# Editing a nanobody against a tail assembly chaperone

The target is a tail assembly chaperone from Bifidobacteriaceae, or possibly one domain of it: MSTPKQPQDHKPKKGPRTVTVQDVTVTVDPDVFDDLDVLEMLYRIQSADEDGGDDSDALAIVPFLMRILGPSYKPAKDALRDPDTGRIPLEKVGAFLGDLMGKLAPNS

The starting binder is a 113-residue nanobody: DVQLQASGGGSVQAGGSLRLSCVASQNISSFFMVGWYRQVPGSQRERVALIFGFHPYTAGSVEGRFTISRDNAKNSIYLQMNNLKPEDSAVYYCRARRGRYYWGQGTQVTVSS

Here is the predicted structure of the unmutated complex.
């Protein structure tokens, strides 16, 4: 007895996309940007950016990264870690985030 | 390290338009946040607009009149300023962030009645 094949579905179903950024491969669900919590995180990042301080907006960026990367968050962190110091430099995190957002943008 | 060069300021009558440009010495695509700020002498610097990734924001005082954009291929950040008012007169600065903040030198905008 053969089971009928499912209807053709050559297009990927709406769900996670895999992209490579700076030789780090991550999976991002496109639906995470349609999310009030994500908009709130963007608002907090924007608010921390007011009036010229280099303040603690790294704390505001972390929840955003955790949400958009989901299961890829830990592997991405590990890939960005400096093997000599054990630290994850914020300049590398920022560059990774910039390039990631560029790949996720419609015109990038 | 990273250098930003702002230009495009000048004098214009109220209602006019200007476009500010800011050119980066390095690939701007790696900066997750870029923006424009302005300062009038004797006042604190205020944020005018920013882009986080590809999400733009403009301050309420310039909403509908100013548009921030970036062109990664040209390593540039722009501020299109339309329907300018005398209260928009200030020194305008671009800023980019990758970890620390990098500031451009100012460009003067003067709007006369």
């Amino acid at each position: 007895m053969s089971t009928p094949k499912q209807p053709q579905d050559h297009k990927p179903k709406k769900g996670p996309r895999t992209v490579t950024v700076q030789d780090v491969t991550v999976t991002v669900d496109p639906d995470v940007f349609d999310d009030l919590d994500v908009l709130e995180m963007l608002y907090r990042i924007q608010s921390a950016d007011e009036d010229g301080g280099d303040d603690s907006d790294a704390l505001a960026i972390v929840p955003f990264l955790m949400r958009i990367l989901g299961p890829s968050y830990k592997p991405a962190k590990d890939a960005l870690r400096d093997p000599d110091t054990g630290r994850i430099p914020l300049e590398k995190v920022g560059a990774f985030l910039g390039d990631l957002m560029g790949k996720l943008a419609p015109n990038s | 390290d990273v250098q930003l060069q702002a230009s495009g300021g000048g004098s214009v009558q109220a209602g006019g338009s200007l476009r500010l440009s800011c050119v980066a010495s390095q690939n701007i695509s790696s900066f997750f946040m870029v923006g424009w700020y302005r300062q009038v002498p004797g006042s604190q610097r205020e944020r005018v607009a920013l882009i986080f990734g590809f999400h733009p924001y403009t301050a309420g005082s310039v909403e509908g009149r100013f548009t921030i954009s970036r062109d990664n291929a040209k390593n540039s950040i722009y501020l299109q300023m339309n329907n300018l008012k005398p209260e928009d007169s200030a020194v305008y600065y671009c800023r980019a962030r990758r970890g620390r903040y990098y500031w451009g030198q100012g460009t003067q905008v003067t709007v006369s009645s």

The site is largely helical. It combines hydrophobic target residues, including Leu42, Ile45, Ile61, Phe64, Leu97 and Met101, with acidic ones such as Asp49, Asp57, Glu91 and Asp99. The nanobody meets it with all three CDR loops and part of its framework. Residues are numbered sequentially along each chain, without an antibody numbering scheme.

All structures and outcomes here are computed predictions, not measurements. Each candidate is a single edit to the running best, initially the starting binder, and is compared with it.

## 1. Tyr102 to Ser

Changing Tyr102 to Ser in CDR3 is predicted to be severely damaging. The tyrosine donates a hydrogen bond to the target's Glu91, while the candidate has no reliable modelled placement. Serine keeps a hydroxyl but probably holds it too close to the backbone to reach the acid.

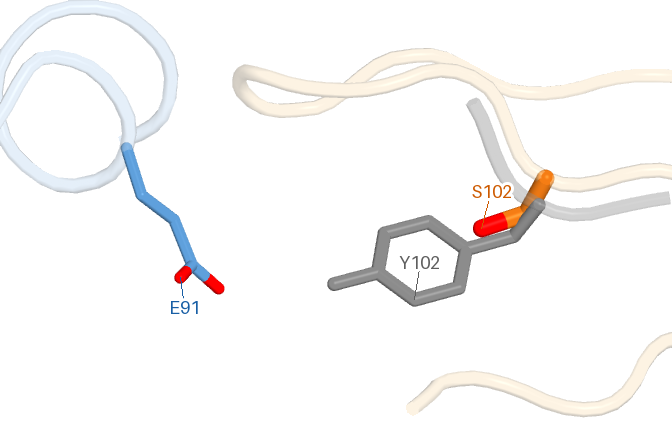
Tyr102 to Ser beside Glu91, with the old side chain gray, the new one orange and target residues blue. Each close-up shows one of several predicted models, with close polar atoms joined by dashes; a bond that most other predictions lack is treated as absent in the text.

## 2. Phe32 to Trp

With Phe32 changed to Trp in CDR1, predicted binding is far weaker. Phenylalanine rests against the target's Ile61, Gly94 and Leu97. The candidate's position is uncertain, but the larger indole may overfill this space.

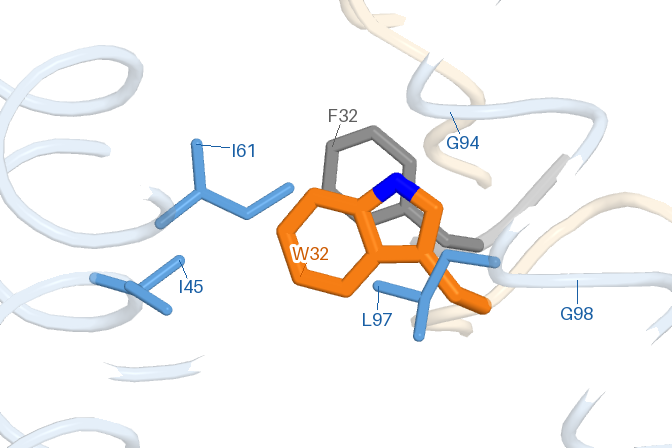
Phe32 to Trp, with target Ile61, Gly94 and Leu97.

## 3. Ser29 to His

Editing Ser29 to His in CDR1 leaves predicted binding essentially unchanged. Histidine preserves the hydrogen bond to the target's Asp99 and adds a backbone-to-backbone bond with it. The extra contact brings no clear benefit, and the running best keeps serine.

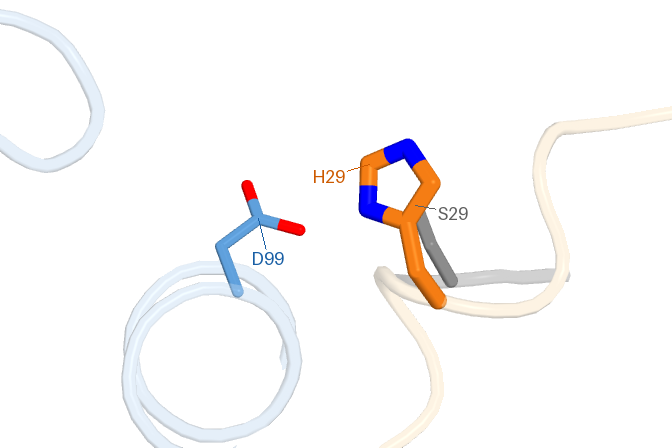
Ser29 to His, with target Asp99.

## 4. Arg97 to Ser

Predicted binding falls sharply when Arg97 is changed to Ser in CDR3. Arginine forms salt bridges with the target's Asp54 and Asp57, and no dependable complex emerges without it. Serine offers neither the charge nor the reach that these acids probably favor.

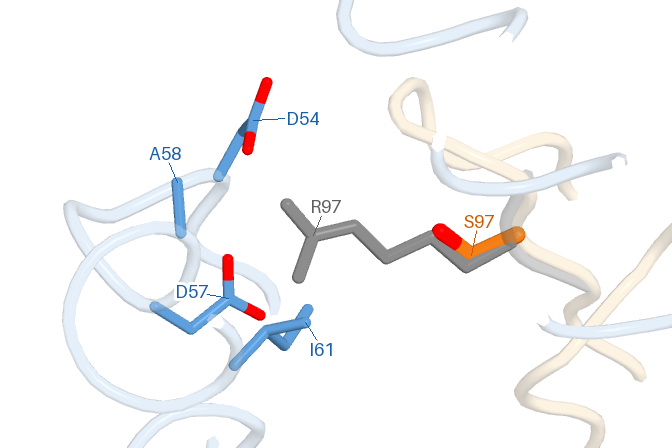
Arg97 to Ser, overlaid on the earlier pose, with target Asp54 and Asp57.

## 5. Gly99 to Ser

The CDR3 edit Gly99 to Ser greatly reduces predicted binding. Glycine only grazes the target's Asp54, Leu90 and Glu91, so lost contacts hardly explain why the candidate cannot be placed confidently. The loop may need a backbone shape that glycine adopts more easily.

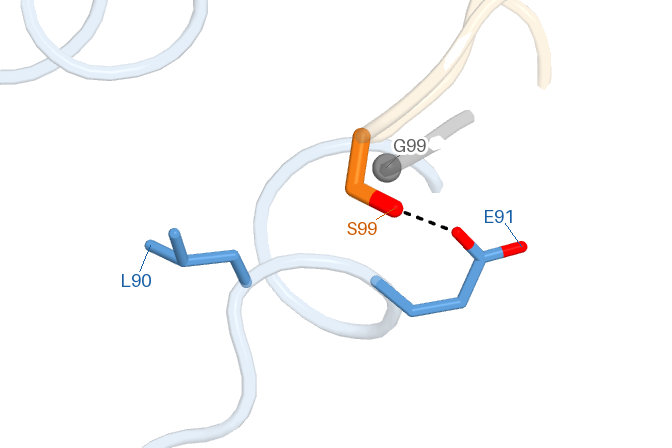
Gly99 to Ser, with target Leu90 and Glu91.

## 6. Phe54 to Leu

Replacing Phe54 with Leu in CDR2 is predicted to be highly damaging. The ring lies against the target's Met101, Leu104 and Ala105, whereas the candidate has no trustworthy pose. Leucine is also hydrophobic, so the ring's breadth and flatness probably matter.

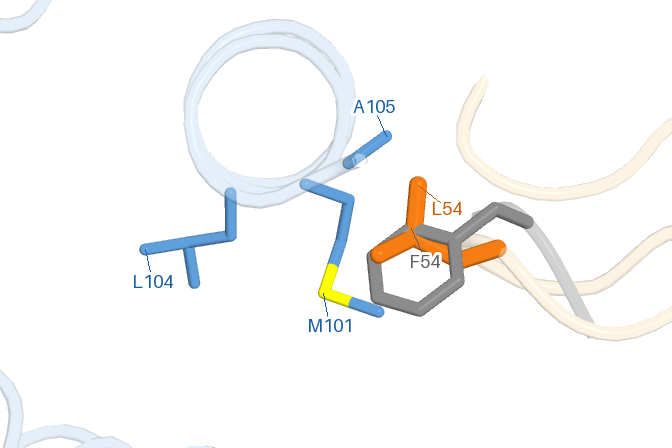
Phe54 to Leu, overlaid on the earlier pose, with target Met101, Leu104 and Ala105.

## 7. Phe31 to Tyr

Taking Phe31 to Tyr in CDR1 makes predicted binding much weaker. Phenylalanine makes only glancing contact with the target's Gly98, and the candidate's arrangement is unresolved. The contacts do not explain why an added hydroxyl costs so much.

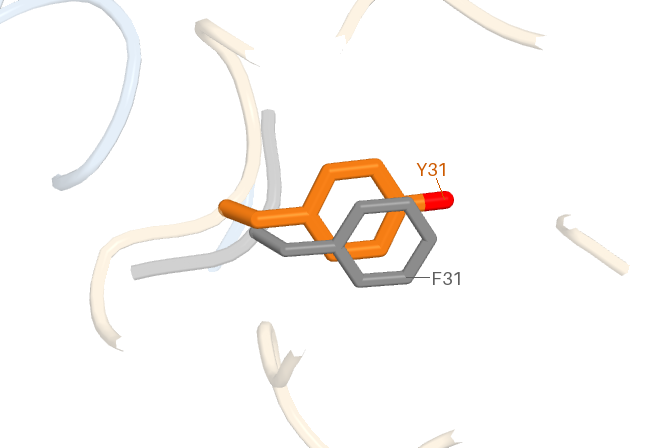
Phe31 to Tyr, with no target residue close enough to draw.

## 8. Phe52 to Met

When Phe52 is changed to Met in CDR2, predicted binding is reduced. Phenylalanine nestles among the target's Leu42, Ile45, Phe64 and Leu97. Methionine retains Leu42 and Ile45 and reaches Gln46, but loses Phe64 and Leu97. A slender chain seems to fill this hydrophobic patch less well than a ring.

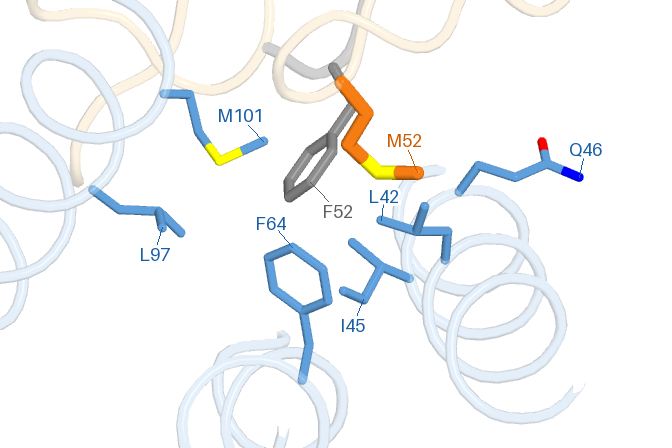
Phe52 to Met, with target Leu42, Ile45, Gln46, Phe64 and Leu97.

## 9. Ser29 to Tyr

Ser29 to Tyr, in CDR1, is predicted to be very damaging. Serine hydrogen-bonds to the target's Asp99, but the tyrosine candidate finds no convincing position. Since histidine is tolerated, a ring as such is not the obstacle; tyrosine may simply be too long.

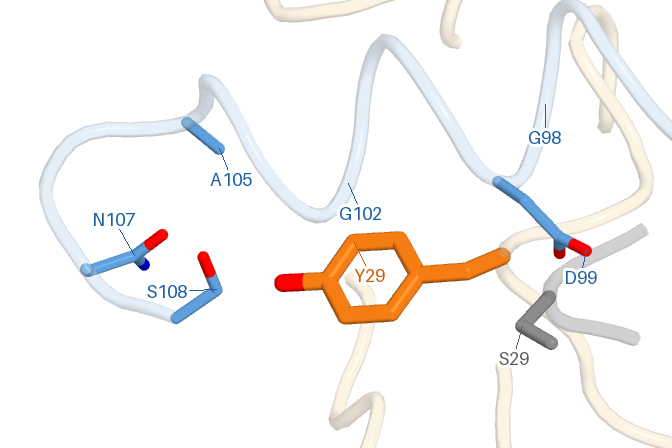
Ser29 to Tyr, with target Gly98, Asp99 and Ala105.

## 10. Arg97 to Pro

Predicted binding is far weaker with Arg97 changed to Pro. Proline cannot reproduce this CDR3 arginine's salt bridges to the target's Asp54 and Asp57, and the modelled complex is unreliable. Proline also constrains the backbone, but the similar result with serine suggests that losing arginine is enough.

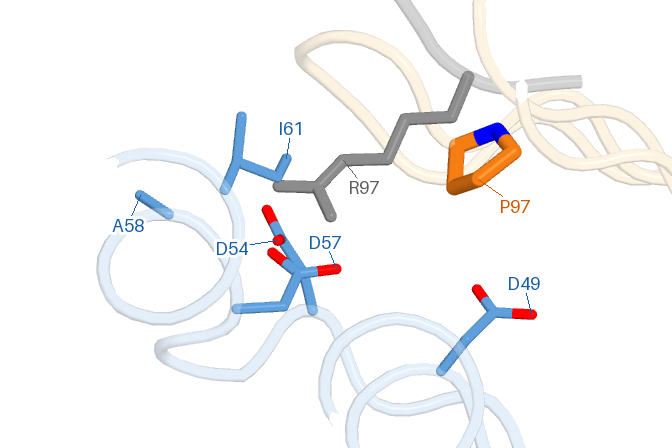
Arg97 to Pro, overlaid on the earlier pose, with target Asp49, Asp54 and Asp57.

## 11. Tyr102 to Arg

Editing Tyr102 to Arg in CDR3 strongly reduces predicted binding. Arginine could in principle replace the hydrogen bond to the target's Glu91 with a salt bridge, yet no credible pose results. Together with the serine candidate, this suggests that the position needs tyrosine's shape as well as a hydrogen-bond donor.

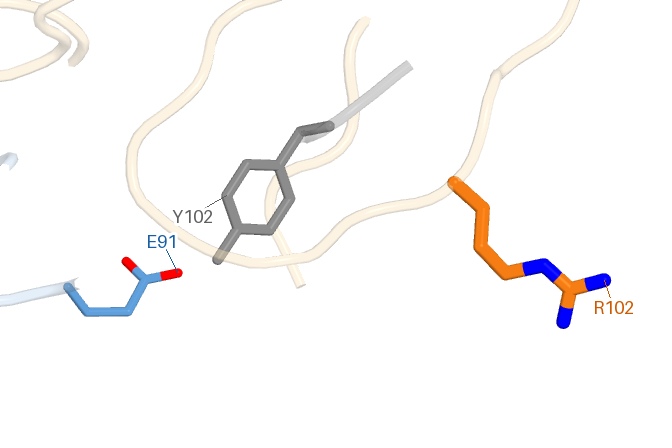
Tyr102 to Arg, overlaid on the earlier pose, with target Glu91.

## 12. Ser30 to Thr

Changing Ser30 to Thr in CDR1 is predicted to be advantageous. Both side chains touch the target's Ala95, while elsewhere the binder's Tyr101 loses contact with the target's Asp54. The contacts alone do not explain the gain, though threonine's methyl group may fit more snugly against alanine. This candidate becomes the running best.

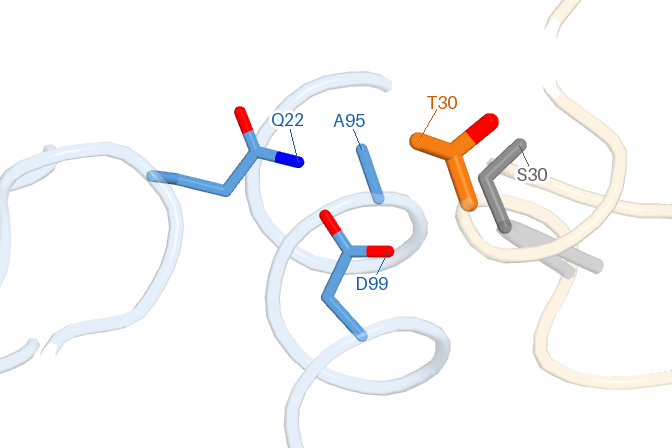
Ser30 to Thr, with target Gln22, Ala95 and Asp99.

## 13. Met33 to Lys

With Met33 changed to Lys in CDR1, predicted binding is weaker. Methionine lies against the target's Asp49. Lysine instead forms a salt bridge with Asp57, touches Ile45 and hydrogen-bonds to its backbone.

Elsewhere, the binder's Phe52 trades target Phe64 for Gln46, its His55 leaves target Leu42, and its Arg98 loses a backbone bond to target Gly94. These disturbances plausibly outweigh the new charge pair. The running best keeps Met33 alongside Thr30.

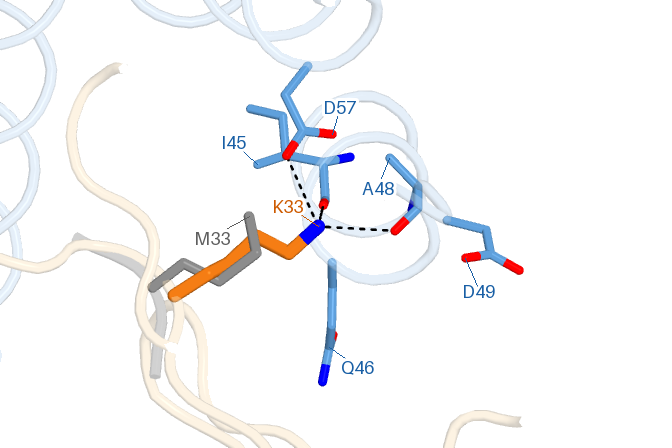
Met33 to Lys, with target Ile45, Asp49 and Asp57.

## 14. Tyr57 to Phe

Predicted binding improves when Tyr57 is changed to Phe in CDR2. The ring keeps its contact with the target's Gln46 and now also meets Leu42. In CDR3, the binder's Gly99 gains a backbone hydrogen bond to the target's Glu91. Removing the hydroxyl may let the ring settle closer to the hydrophobic leucine. The running best now carries Thr30 and Phe57.

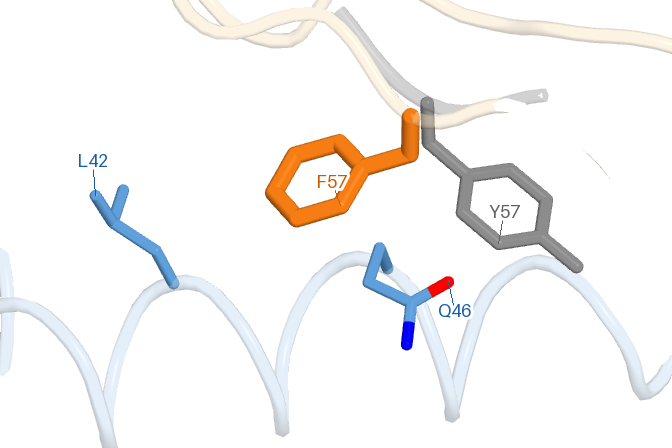
Tyr57 to Phe, with target Leu42 and Gln46.

## 15. Gly53 to Glu

The CDR2 edit Gly53 to Glu is predicted to be severely damaging. Glycine just brushes the target's Met101, and the candidate's placement is doubtful. Glutamate may crowd this spot and bring a charge against hydrophobic surface.

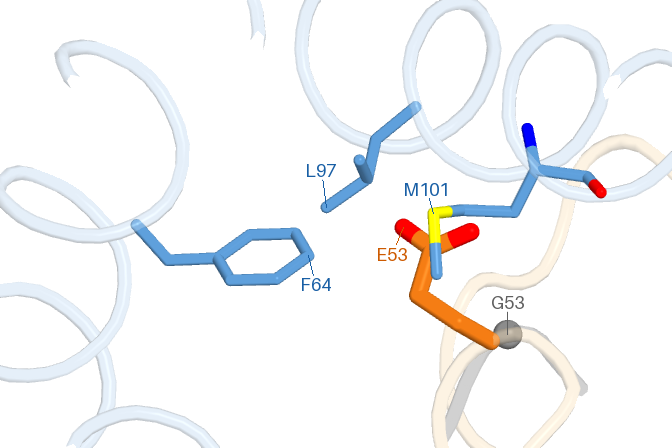
Gly53 to Glu, overlaid on the earlier pose, with target Phe64, Leu97 and Met101.

## 16. Gly53 to Trp

Replacing Gly53 with Trp also makes predicted binding much weaker. Glycine's light contact with the target's Met101 gives way to a complex that cannot be modelled with confidence. Since charged and aromatic side chains both fare badly, limited room or a need for glycine's flexibility is likelier than charge alone to be the cause.

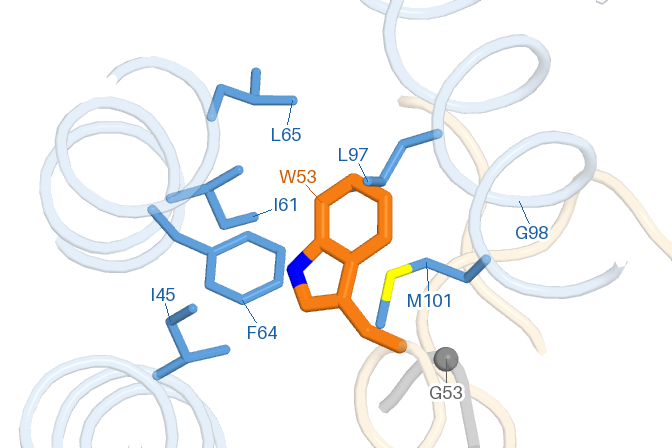
Gly53 to Trp, overlaid on the earlier pose, with target Ile61, Phe64, Leu97 and Met101.

## The resulting design

The overall best combines Ser30 to Thr with Tyr57 to Phe: DVQLQASGGGSVQAGGSLRLSCVASQNISTFFMVGWYRQVPGSQRERVALIFGFHPFTAGSVEGRFTISRDNAKNSIYLQMNNLKPEDSAVYYCRARRGRYYWGQGTQVTVSS

Its predicted binding is much stronger than that of the starting binder, although the modelled interface is only moderately confident.

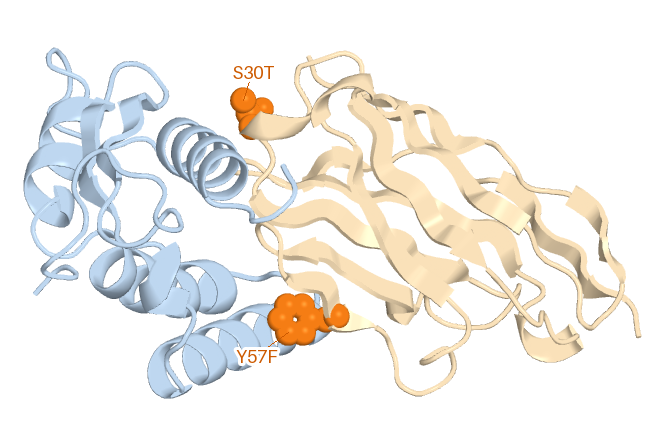
The final complex, with the target pale blue, the binder pale orange and the edited side chains as orange spheres.

## What this target wants from a binder

The predictions favor phenylalanine rings over the target's hydrophobic surface: binder Phe32 at Ile61 and Leu97, Phe52 at Leu42, Ile45 and Phe64, Phe54 at Met101 and Leu104, and Phe57 at Leu42 and Gln46. Threonine at binder position 30 suits the target's Ala95.

At the target's acids, they favor binder Arg97 facing Asp57, Tyr102 facing Glu91, and serine or histidine at position 29 facing Asp99. The binder's Arg47 and Arg95 also pair with target Asp49, and its Arg98 with Glu91, although no candidate tests these arginines.

The predictions argue against changing the size of the binder's rings at 32, 52 and 54, adding side chains to its Gly53 or Gly99, and placing tyrosine at 29 or 31. Even on this acidic target, added positive charge at 33 or 102 is disfavored. The modelled gains come from small adjustments, a methyl added and a hydroxyl removed, that leave the aromatic core intact.